# A nanobody against an Hpt domain-containing protein

The target was an Hpt domain-containing protein from Alphaproteobacteria. The binding site was a mostly helical surface, with hydrophobic and aromatic side chains next to an acidic patch.

Target sequence: MTSESTWDESIVLDVAHLDGYTGGDTELAREVLKIFIDNAPSYLADLGDADCQSWRSSAHKLKGAARGIGAWRLARAAERAEFLGEPAANDDRRVAILKEMSARLEQLKERIQSF

Starting binder, a 126-residue nanobody: QVQLQESGGGLVAAGGSLRLSCAASGNISTPLPMGWYRQAPGKERELVASILILGYAYYADSVKGRFTISRDNAKNTVYLAMASLKPEDTAVYYCAANTDLAAVLNFGREEGYAYWGQGTQVTVSS

The predicted pose of the binder on its target:
């Protein structure tokens, strides 16, 4: 992990980014956030079950979705998971990053409740 | 995998109404963004309407005010109510659904649809 994106990792949800992405349409923004929250837990579970060959692509999917809505904090954790490449199933780094992503996903869920 | 089955097509006089249904089945754990496309003879397939999981809908300009898309999440079914039908609406109508998290961030629009139905013919006579 030597070159990370320039995203501000402290931002749980960039509302300005999301607003720009949805053209200022609040109902559409609620749809996008709902779709994300409904699907992200299963993508995280799939990542946890991934073999070494599918790990990178599984992490990439969650990173892309988080980036799309402006969830920079979660996106950075997903990027770090992606940078592990093809870690063996017993690699302690898998356990550590999955725990971090779960925590950041919970922070995002809480933030979305106040949206 | 998700399977889509359209129904409700047929022959109708101009000015008439018709209601298409699309039932989704298979490995579905959450409602999916879905839409209707149509293809007239000699033309490219075009978006007619799409609907997101909370009911947000998009319509092609050519059908606004005449067509209404709706969904019943308990039945995993999407409907297209077509009113004031014109001969120009004659086409095969296809149901489509989105399943990838990254693809659904295209707002359930044309891109990212992974599943397609077989189509149902709608013919509007003058």
């Amino acid at each position: 992990m030597t070159s990370e994106s320039t995203w501000d990792e402290s931002i749980v949800l960039d509302v300005a980014h999301l607003d720009g992405y949805t053209g200022g349409d609040t109902e559409l923004a609620r749809e996008v956030l709902k779709i994300f929250i409904d699907n992200a837990p299963s993508y995280l579970a799939d990542l946890g079950d991934a073999d070494c060959q599918s790990w990178r692509s599984s992490a990439h999917k969650l990173k892309g979705a988080a980036r799309g809505i402006g969830a920079w904090r979660l996106a950075r954790a997903a990027e770090r998971a992606e940078f592990l490449g093809e870690p063996a199933a017993n690699d302690d780094r898998r356990v550590a990053i999955l725990k971090e992503m779960s925590a950041r996903l919970e922070q995002l869920k809480e933030r979305i409740q106040s949206f | 995998q998700v399977q889509l089955q359209e129904s409700g097509g047929g022959l109708v006089a101009a000015g008439g109404s018709l209601r298409l249904s699309c039932a989704a089945s298979g490995n579905i754990s959450t409602p999916l963004p879905m839409g209707w496309y149509r293809q007239a003879p000699g033309k490219e397939r075009e978006l007619v309407a799409s609907i997101l999981i909370l009911g947000y809908a998009y319509y092609a300009d050519s059908v606004k005010g005449r067509f209404t898309i709706s969904r019943d999440n308990a039945k995993n079914t999407v409907y297209l109510a077509m009113a004031s039908l014109k001969p120009e609406d004659t086409a095969v109508y296809y149901c489509a659904a989105n399943t990838d998290l990254a693809a659904v961030l295209n707002f359930g629009r044309e891109e990212g649809y992974a599943y397609w139905g077989q189509g149902t013919q709608v013919t509007v006579s003058s």

None of these binders was made or assayed, and all structures and binding effects were computed. Numbering is sequential along each chain and follows no antibody scheme. A script made replacements in the binder, always starting from the best design so far, called the parent.

At the start, the binder's CDR2 loop lay against target Glu31, while CDR3 covered target Tyr21, Leu28, Ile35, Phe36 and Tyr43.

## The CDR2 and CDR3 contact surfaces

With aspartate in place of Tyr58, alanine in place of Val104 and asparagine in place of Phe107, the complex was predicted to be far less stable. In the parent, Val104 had rested on target Ile35 and Phe107 on target Tyr21 and Leu28, which Tyr58 also grazed. The variant could not be placed reliably on the target, plausibly because the smaller or more polar side chains left hydrophobic surface uncovered.

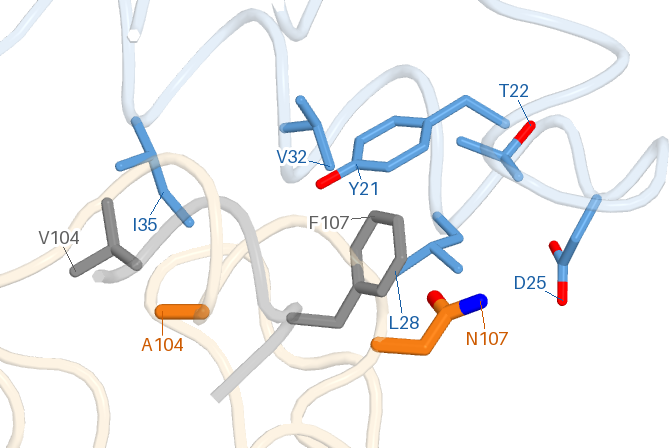
Asparagine in place of Phe107 and alanine in place of Val104, laid onto the parent's pose, with old side chains gray, new ones orange and target residues, including Tyr21, Leu28 and Ile35, blue. Dashes in these pictures mark polar contacts in a single prediction; the text goes by what most predictions agree on, which may be fewer bonds.

Tyrosine in place of Leu52 and histidine in place of Tyr56 likely made a far looser binder than the parent, according to the prediction. Leu52 had lain against target Glu31. Tyr56 had hydrogen-bonded to target Asp25 and stretched across target Glu27, Leu28 and Glu31. No dependable binding geometry emerged. Histidine may have been too short to reach the aspartate, or the new tyrosine too bulky.

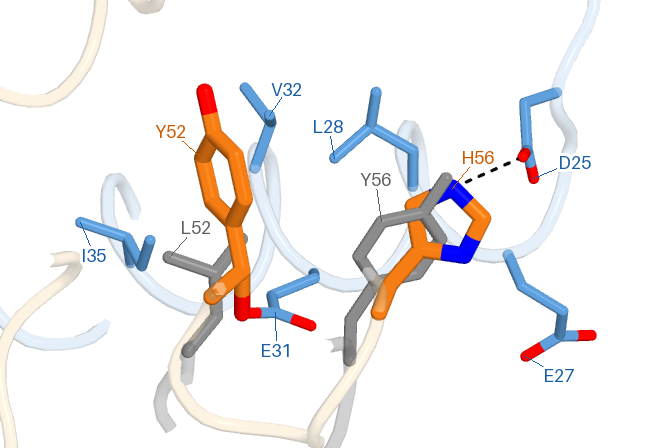
Histidine in place of Tyr56 and tyrosine in place of Leu52, near target Asp25, Leu28 and Glu31.

Tyrosine in place of Asn106 and arginine in place of Gly108 gave stronger predicted binding than the parent, and both were carried forward. Neither old residue had held a steady contact. Nor did the new tyrosine, and the arginine only brushed target Leu28. Elsewhere, binder Pro33 met target Ile35 and binder Val104 gained a backbone hydrogen bond to target Tyr21, so the benefit may have come indirectly, through the seating of the loops.

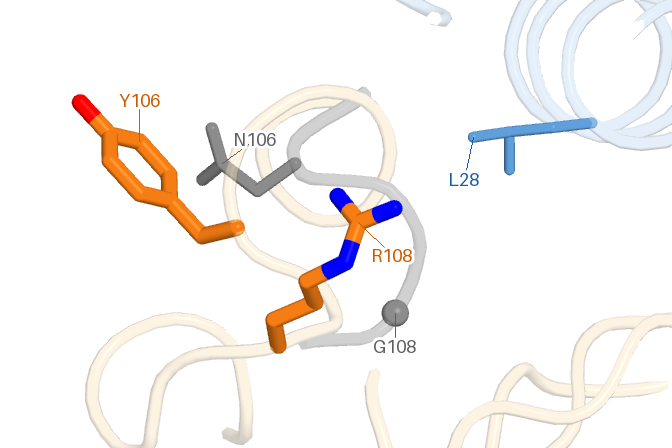
Arginine in place of Gly108 and tyrosine in place of Asn106, with target Leu28 and the parent laid onto the new pose.

For the variant with arginine in place of Tyr56 and isoleucine in place of Phe107, modelled binding deteriorated. Arginine exchanged the hydrogen bond to target Asp25 for a salt bridge but lost the packing against target Leu28. Position 107 also left that leucine, touching target Val32 instead, and binder Thr30 reached target Asp38. The charge pair apparently did not make up for uncovering the leucine.

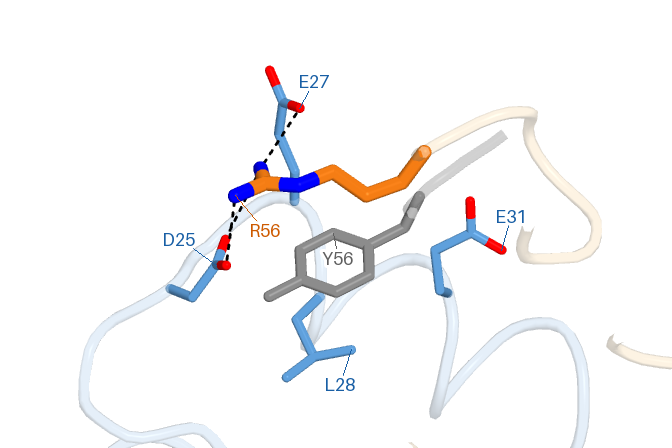
Arginine in place of Tyr56, beside target Asp25, Glu27, Leu28 and Glu31.

Asparagine in place of Leu52 and tryptophan in place of Asp100 were predicted to render the binder far less potent at binding than the parent. Leu52 had touched target Glu31, and Asp100 had formed a salt bridge with target Lys61. The variant had no trustworthy pose. Tryptophan cannot keep that charge pair and asparagine offers less nonpolar surface than leucine, so either could have contributed.

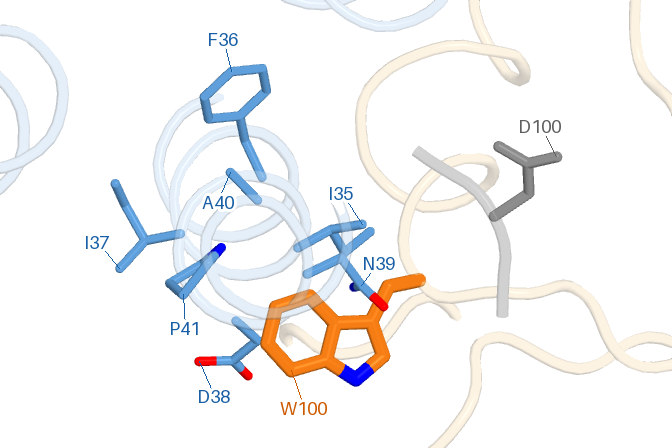
Tryptophan in place of Asp100, laid onto the parent's pose near target Ile35, Asp38 and Asn39.

Following the introduction of proline in place of Tyr56 and tyrosine in place of Leu101, the computed complex was far less stable. Leu101 had nestled among target Phe36, Asn39, Ala40, Tyr43, Leu62 and Ala65, a pocket that tyrosine may have overfilled. Proline lacks both the hydroxyl suited to target Asp25 and a backbone amide hydrogen to offer target Glu31. The variant's own position was uncertain.

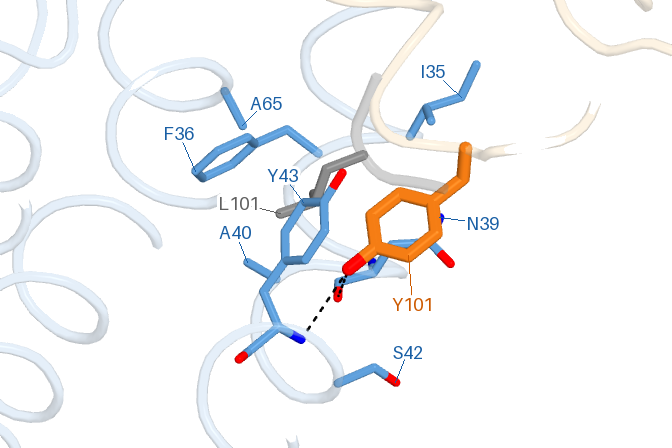
Tyrosine in place of Leu101, among target Phe36, Asn39, Tyr43 and Ala65.

## Target Ile35 and the neighboring pocket

Isoleucine in place of Leu52 and phenylalanine in place of Thr99 were predicted to make a far tighter binder, which became the parent. Position 52 moved its contact from target Glu31 to Ile35, a better match for an aliphatic side chain. Position 99 stayed marginal, skimming target Tyr43 instead of Asn39. Binder Leu54 and Leu101 also closed onto target Ile35, and Leu101 gained a backbone hydrogen bond to target Tyr43, while binder Pro33 and Ile53 gave up contacts. Better burial of target Ile35 may explain the gain, though neither replacement could be credited alone.

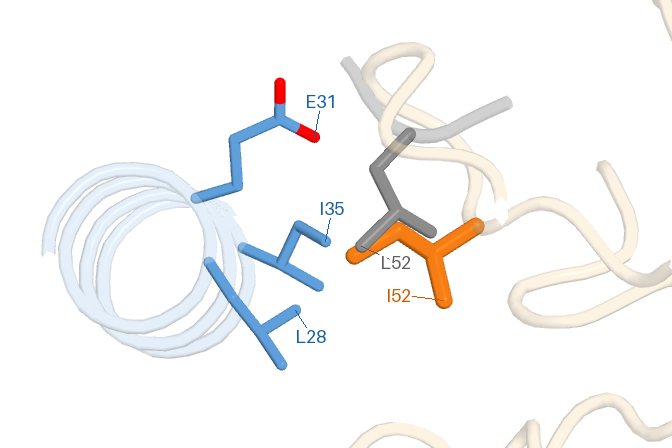
Isoleucine in place of Leu52, with target Leu28, Glu31 and Ile35.

Against this parent, isoleucine in place of Tyr56 with glutamine in place of Leu101 was far weaker in predicted binding. The replacements removed the tyrosine bonded to target Asp25 and put a polar amide where leucine had met target Ile35, Phe36 and Tyr43. No convincing complex was found, perhaps partly because an amide is costly to bury.

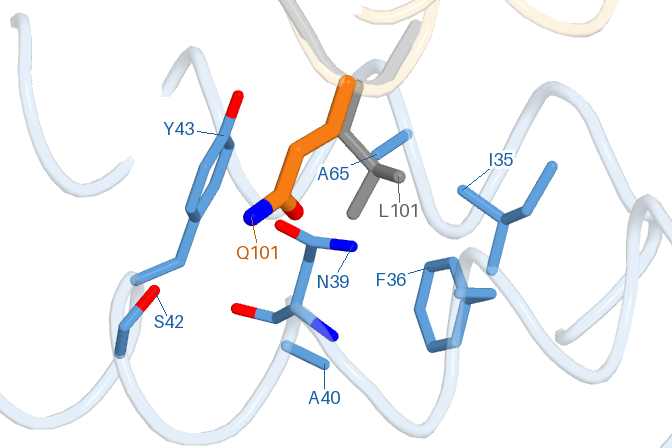
Glutamine in place of Leu101, laid onto the parent's pose among target Ile35, Phe36 and Tyr43.

For the variant with tyrosine in place of Met34, leucine in place of Ile52 and tyrosine in place of Leu54, predicted binding improved, and all three were kept. Binder Tyr54 retained the old leucine's packing against target Glu31, Lys34 and Ile35, adding a hydrogen bond to target Asp38 and a backbone one to target Glu31. The restored Leu52 touched target Glu31 as well as Ile35, while binder position 34 had no lasting contact before or after. Binder Leu32 also reached target Ile35, and binder Val104 reached target Val32. Tyr54, pairing a broad ring with a polar tip, was a plausible but unproven source of the gain.

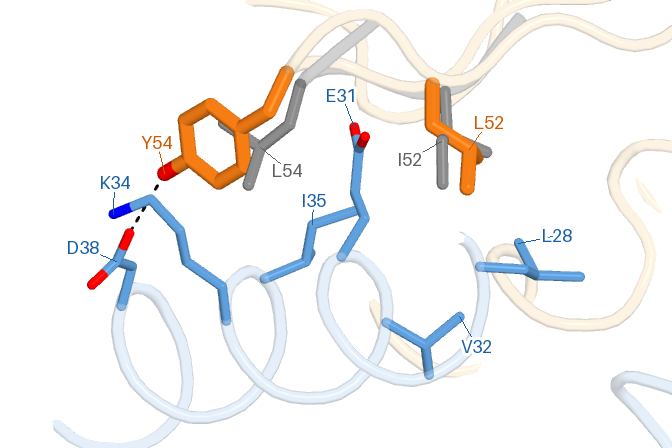
Tyrosine in place of Leu54 and leucine in place of Ile52, with target Glu31, Lys34, Ile35 and Asp38.

Asparagine in place of Leu101 and glutamate in place of Ala102 were expected to leave the binder less potent at binding than its new parent. Asparagine stayed in the pocket and hydrogen-bonded to target Asn39, but lost leucine's contact with target Ile35. Glutamate lay against target Gly64, whereas alanine had grazed target Ala65, and binder Leu105 parted from target Ile69. The new polar bond seemingly did not repay the lost hydrophobic packing.

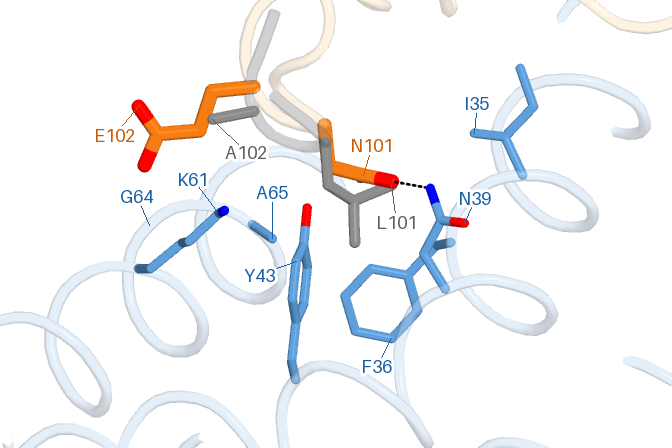
Asparagine in place of Leu101 and glutamate in place of Ala102, with target Asn39, Tyr43, Gly64 and Ala65.

## The acidic patch and the surface around target Tyr21

With serine in place of Tyr54, glutamate in place of Tyr56 and isoleucine in place of Leu105, the modelled complex was far less stable. Serine scarcely reached the helix that tyrosine had covered and made no bond to target Asp38. Glutamate brought a negative charge close to target Asp25, probably turning a hydrogen bond into repulsion. Isoleucine kept leucine's contacts with target Tyr21, Val32 and Gly68 but missed Ile69. Binder Leu32, Leu52 and Gly55 lost contacts too.

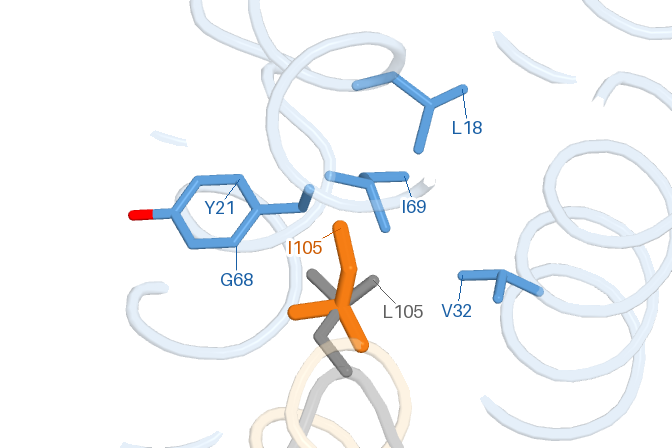
Isoleucine in place of Leu105, with target Tyr21, Val32, Gly68 and Ile69.

Lysine in place of Tyr56 and tryptophan in place of Leu105 likely made the binder looser than the parent, as computed. Lysine formed a salt bridge with target Asp25 but no longer covered target Glu27. Tryptophan spread onto target His17 and Leu18 and made a backbone hydrogen bond to target Tyr21, while giving up target Val32. These contacts did not clearly explain the decline.

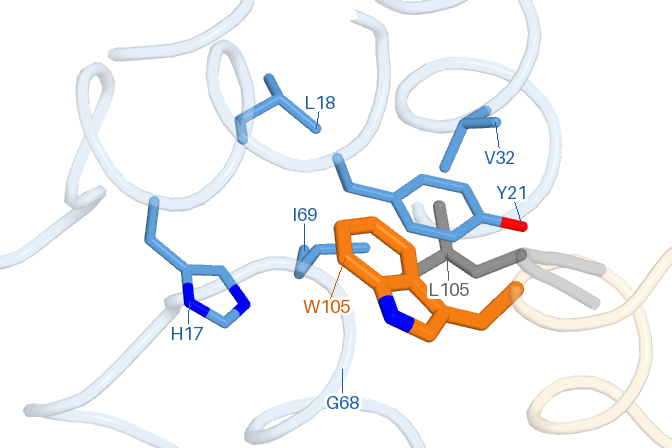
Tryptophan in place of Leu105, with target His17, Leu18, Tyr21 and Val32.

Compared with the parent, glycine in place of Tyr106 with aspartate in place of Ala114 gave far weaker predicted binding. In this parent Tyr106 had leaned on target Tyr21, while Ala114 had no regular contact. The variant's placement was unresolved. Glycine removed an aromatic contact and may have made CDR3 too flexible, although an indirect effect of the aspartate remained possible.

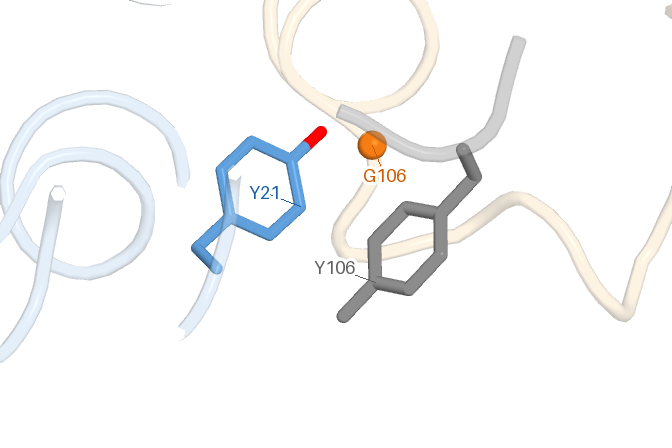
Glycine in place of Tyr106, beside target Tyr21.

For the variant with lysine in place of Tyr56 and asparagine in place of Leu101, computed binding deteriorated sharply. The old side chains had held separate patches, one around target Asp25 and Leu28, the other around target Phe36 and Tyr43. Each replacement had earlier appeared in a variant with a defined pose, but together they yielded none, suggesting that weakening both patches was too much.

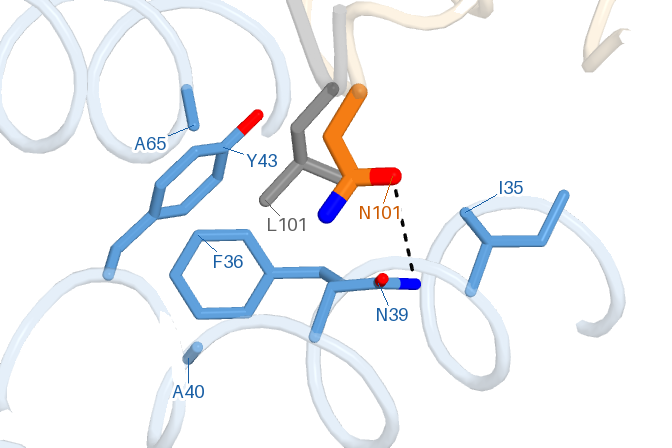
Asparagine in place of Leu101, among target Ile35, Phe36, Asn39 and Tyr43.

Isoleucine in place of Tyr56 and methionine in place of Phe107 were predicted to render the binder far less potent at binding. Isoleucine still lay against target Glu27 and Leu28 but could not hydrogen-bond to Asp25. Methionine only skimmed target Leu28, where phenylalanine had packed, and binder Arg108 lost its hydrogen bond to the backbone of target Tyr21. Hydrophobicity alone was apparently no substitute for this aromatic pair.

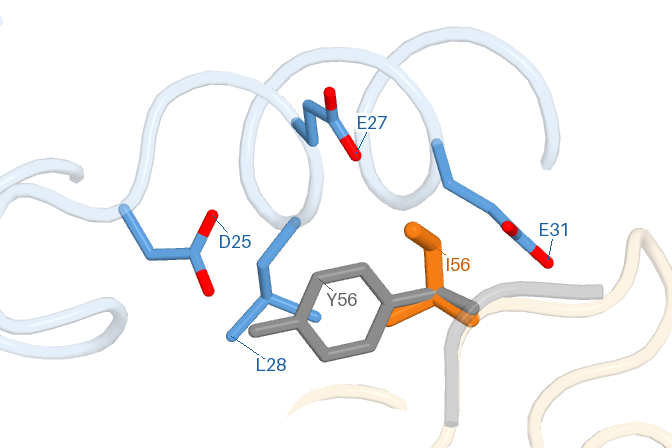
Isoleucine in place of Tyr56, with target Asp25, Glu27, Leu28 and Glu31.

## The target helix from Glu31 to Asp38

With phenylalanine in place of Leu52 and asparagine in place of Tyr54, the predicted complex was far less stable. Phenylalanine added target Leu28 and Val32 to leucine's contacts. Asparagine hydrogen-bonded to target Glu31 but lost tyrosine's packing and its bond to target Asp38. Binder Ala102 gained a contact, while binder Leu32, Gly55 and Tyr56 lost interactions. The larger ring may have displaced CDR2, or the short amide may have left too much helix bare.

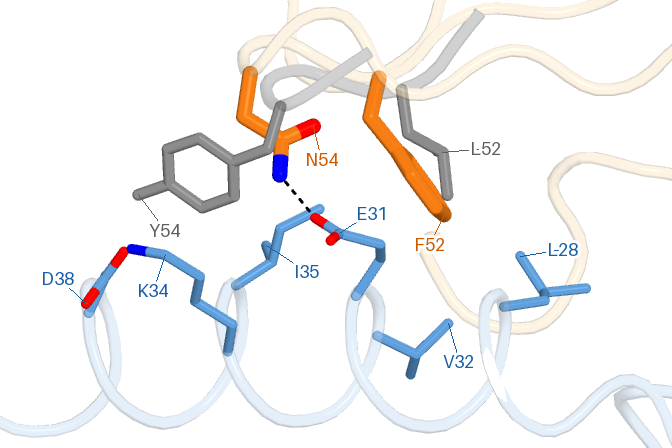
Asparagine in place of Tyr54 and phenylalanine in place of Leu52, with target Glu31, Ile35 and Asp38.

Alanine in place of Leu32, isoleucine in place of Leu52 and alanine in place of Leu105 were expected to make a far looser binder than the parent. Binder Leu32 and Leu52 had both touched target Ile35, and Leu105 had sat among target Tyr21, Val32, Gly68 and Ile69. No reliable pose remained. Since an earlier parent had carried Ile52, the packing removed by the alanines seemed the likelier cause.

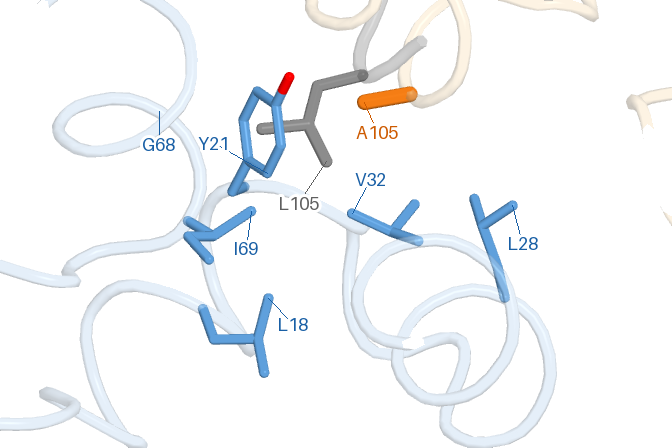
Alanine in place of Leu105, with target Tyr21, Val32, Gly68 and Ile69.

Relative to the parent, leucine in place of Tyr54 with alanine in place of Arg108 was far weaker in modelled binding. Leucine touched target Arg30, Glu31 and Lys34 but no longer Ile35 or Asp38, and alanine lost arginine's bond to the backbone of target Tyr21. The binder shifted: its Ile53 gained contacts, but its Leu32 and Leu101 left target Ile35 and its Leu105 left target Ile69. The lost hydrogen bonds may have helped align the hydrophobic contacts.

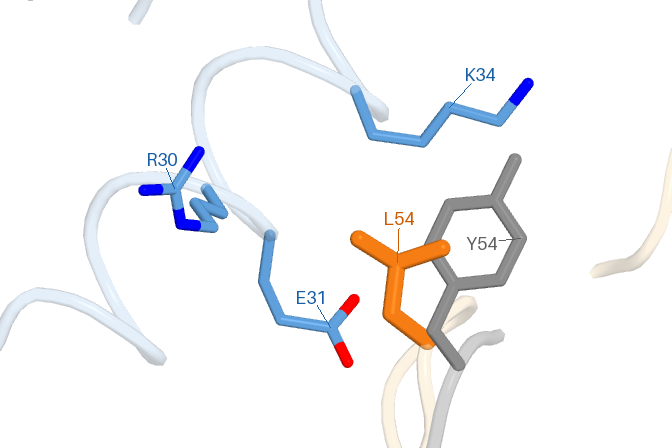
Leucine in place of Tyr54, near target Arg30, Glu31 and Lys34, with the parent laid onto the new pose.

## The whole interface

The best design carried tyrosine in place of Met34, Leu54 and Asn106, phenylalanine in place of Thr99 and arginine in place of Gly108. It was predicted to bind far better than the starting nanobody, with a confidently modelled interface.

Final sequence: QVQLQESGGGLVAAGGSLRLSCAASGNISTPLPYGWYRQAPGKERELVASILIYGYAYYADSVKGRFTISRDNAKNTVYLAMASLKPEDTAVYYCAANFDLAAVLYFRREEGYAYWGQGTQVTVSS

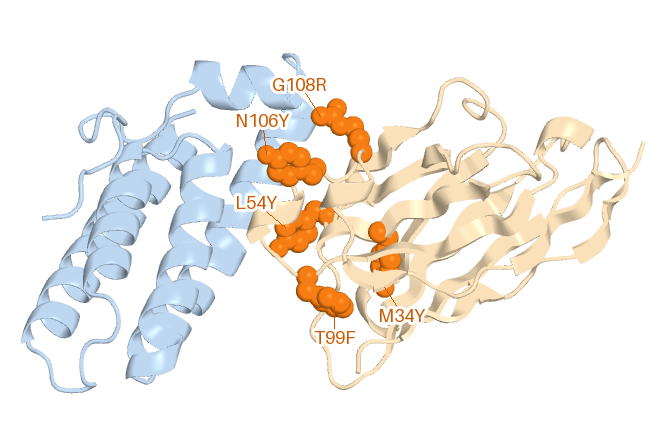
The final complex, with the target pale blue, the binder pale orange and side chains that differ from the start as orange spheres.

Replacements always came in groups, so preferences at single positions were inferred. In CDR2, the predictions favored side chains that both packed and hydrogen-bonded: Tyr54 toward target Asp38 and Tyr56 toward target Asp25, with the loop's backbone holding target Glu31. They favored leucine or isoleucine at binder position 52, covering target Ile35 together with binder Leu32, Ile53 and Val104.

In CDR3, they favored Leu101 in the pocket by target Phe36 and Tyr43, Leu105 between target Tyr21 and Ile69, and aromatic Phe107 on target Leu28. Binder Tyr106 and Arg108 supplied packing and a hydrogen bond at target Tyr21.

The predictions disfavored every variant that replaced binder Tyr56 or Leu101, even those that gained a salt bridge or hydrogen bond. They also argued against a negative charge beside target Asp25, aromatic or polar residues at binder position 52, and small side chains at binder positions 54, 105 and 106.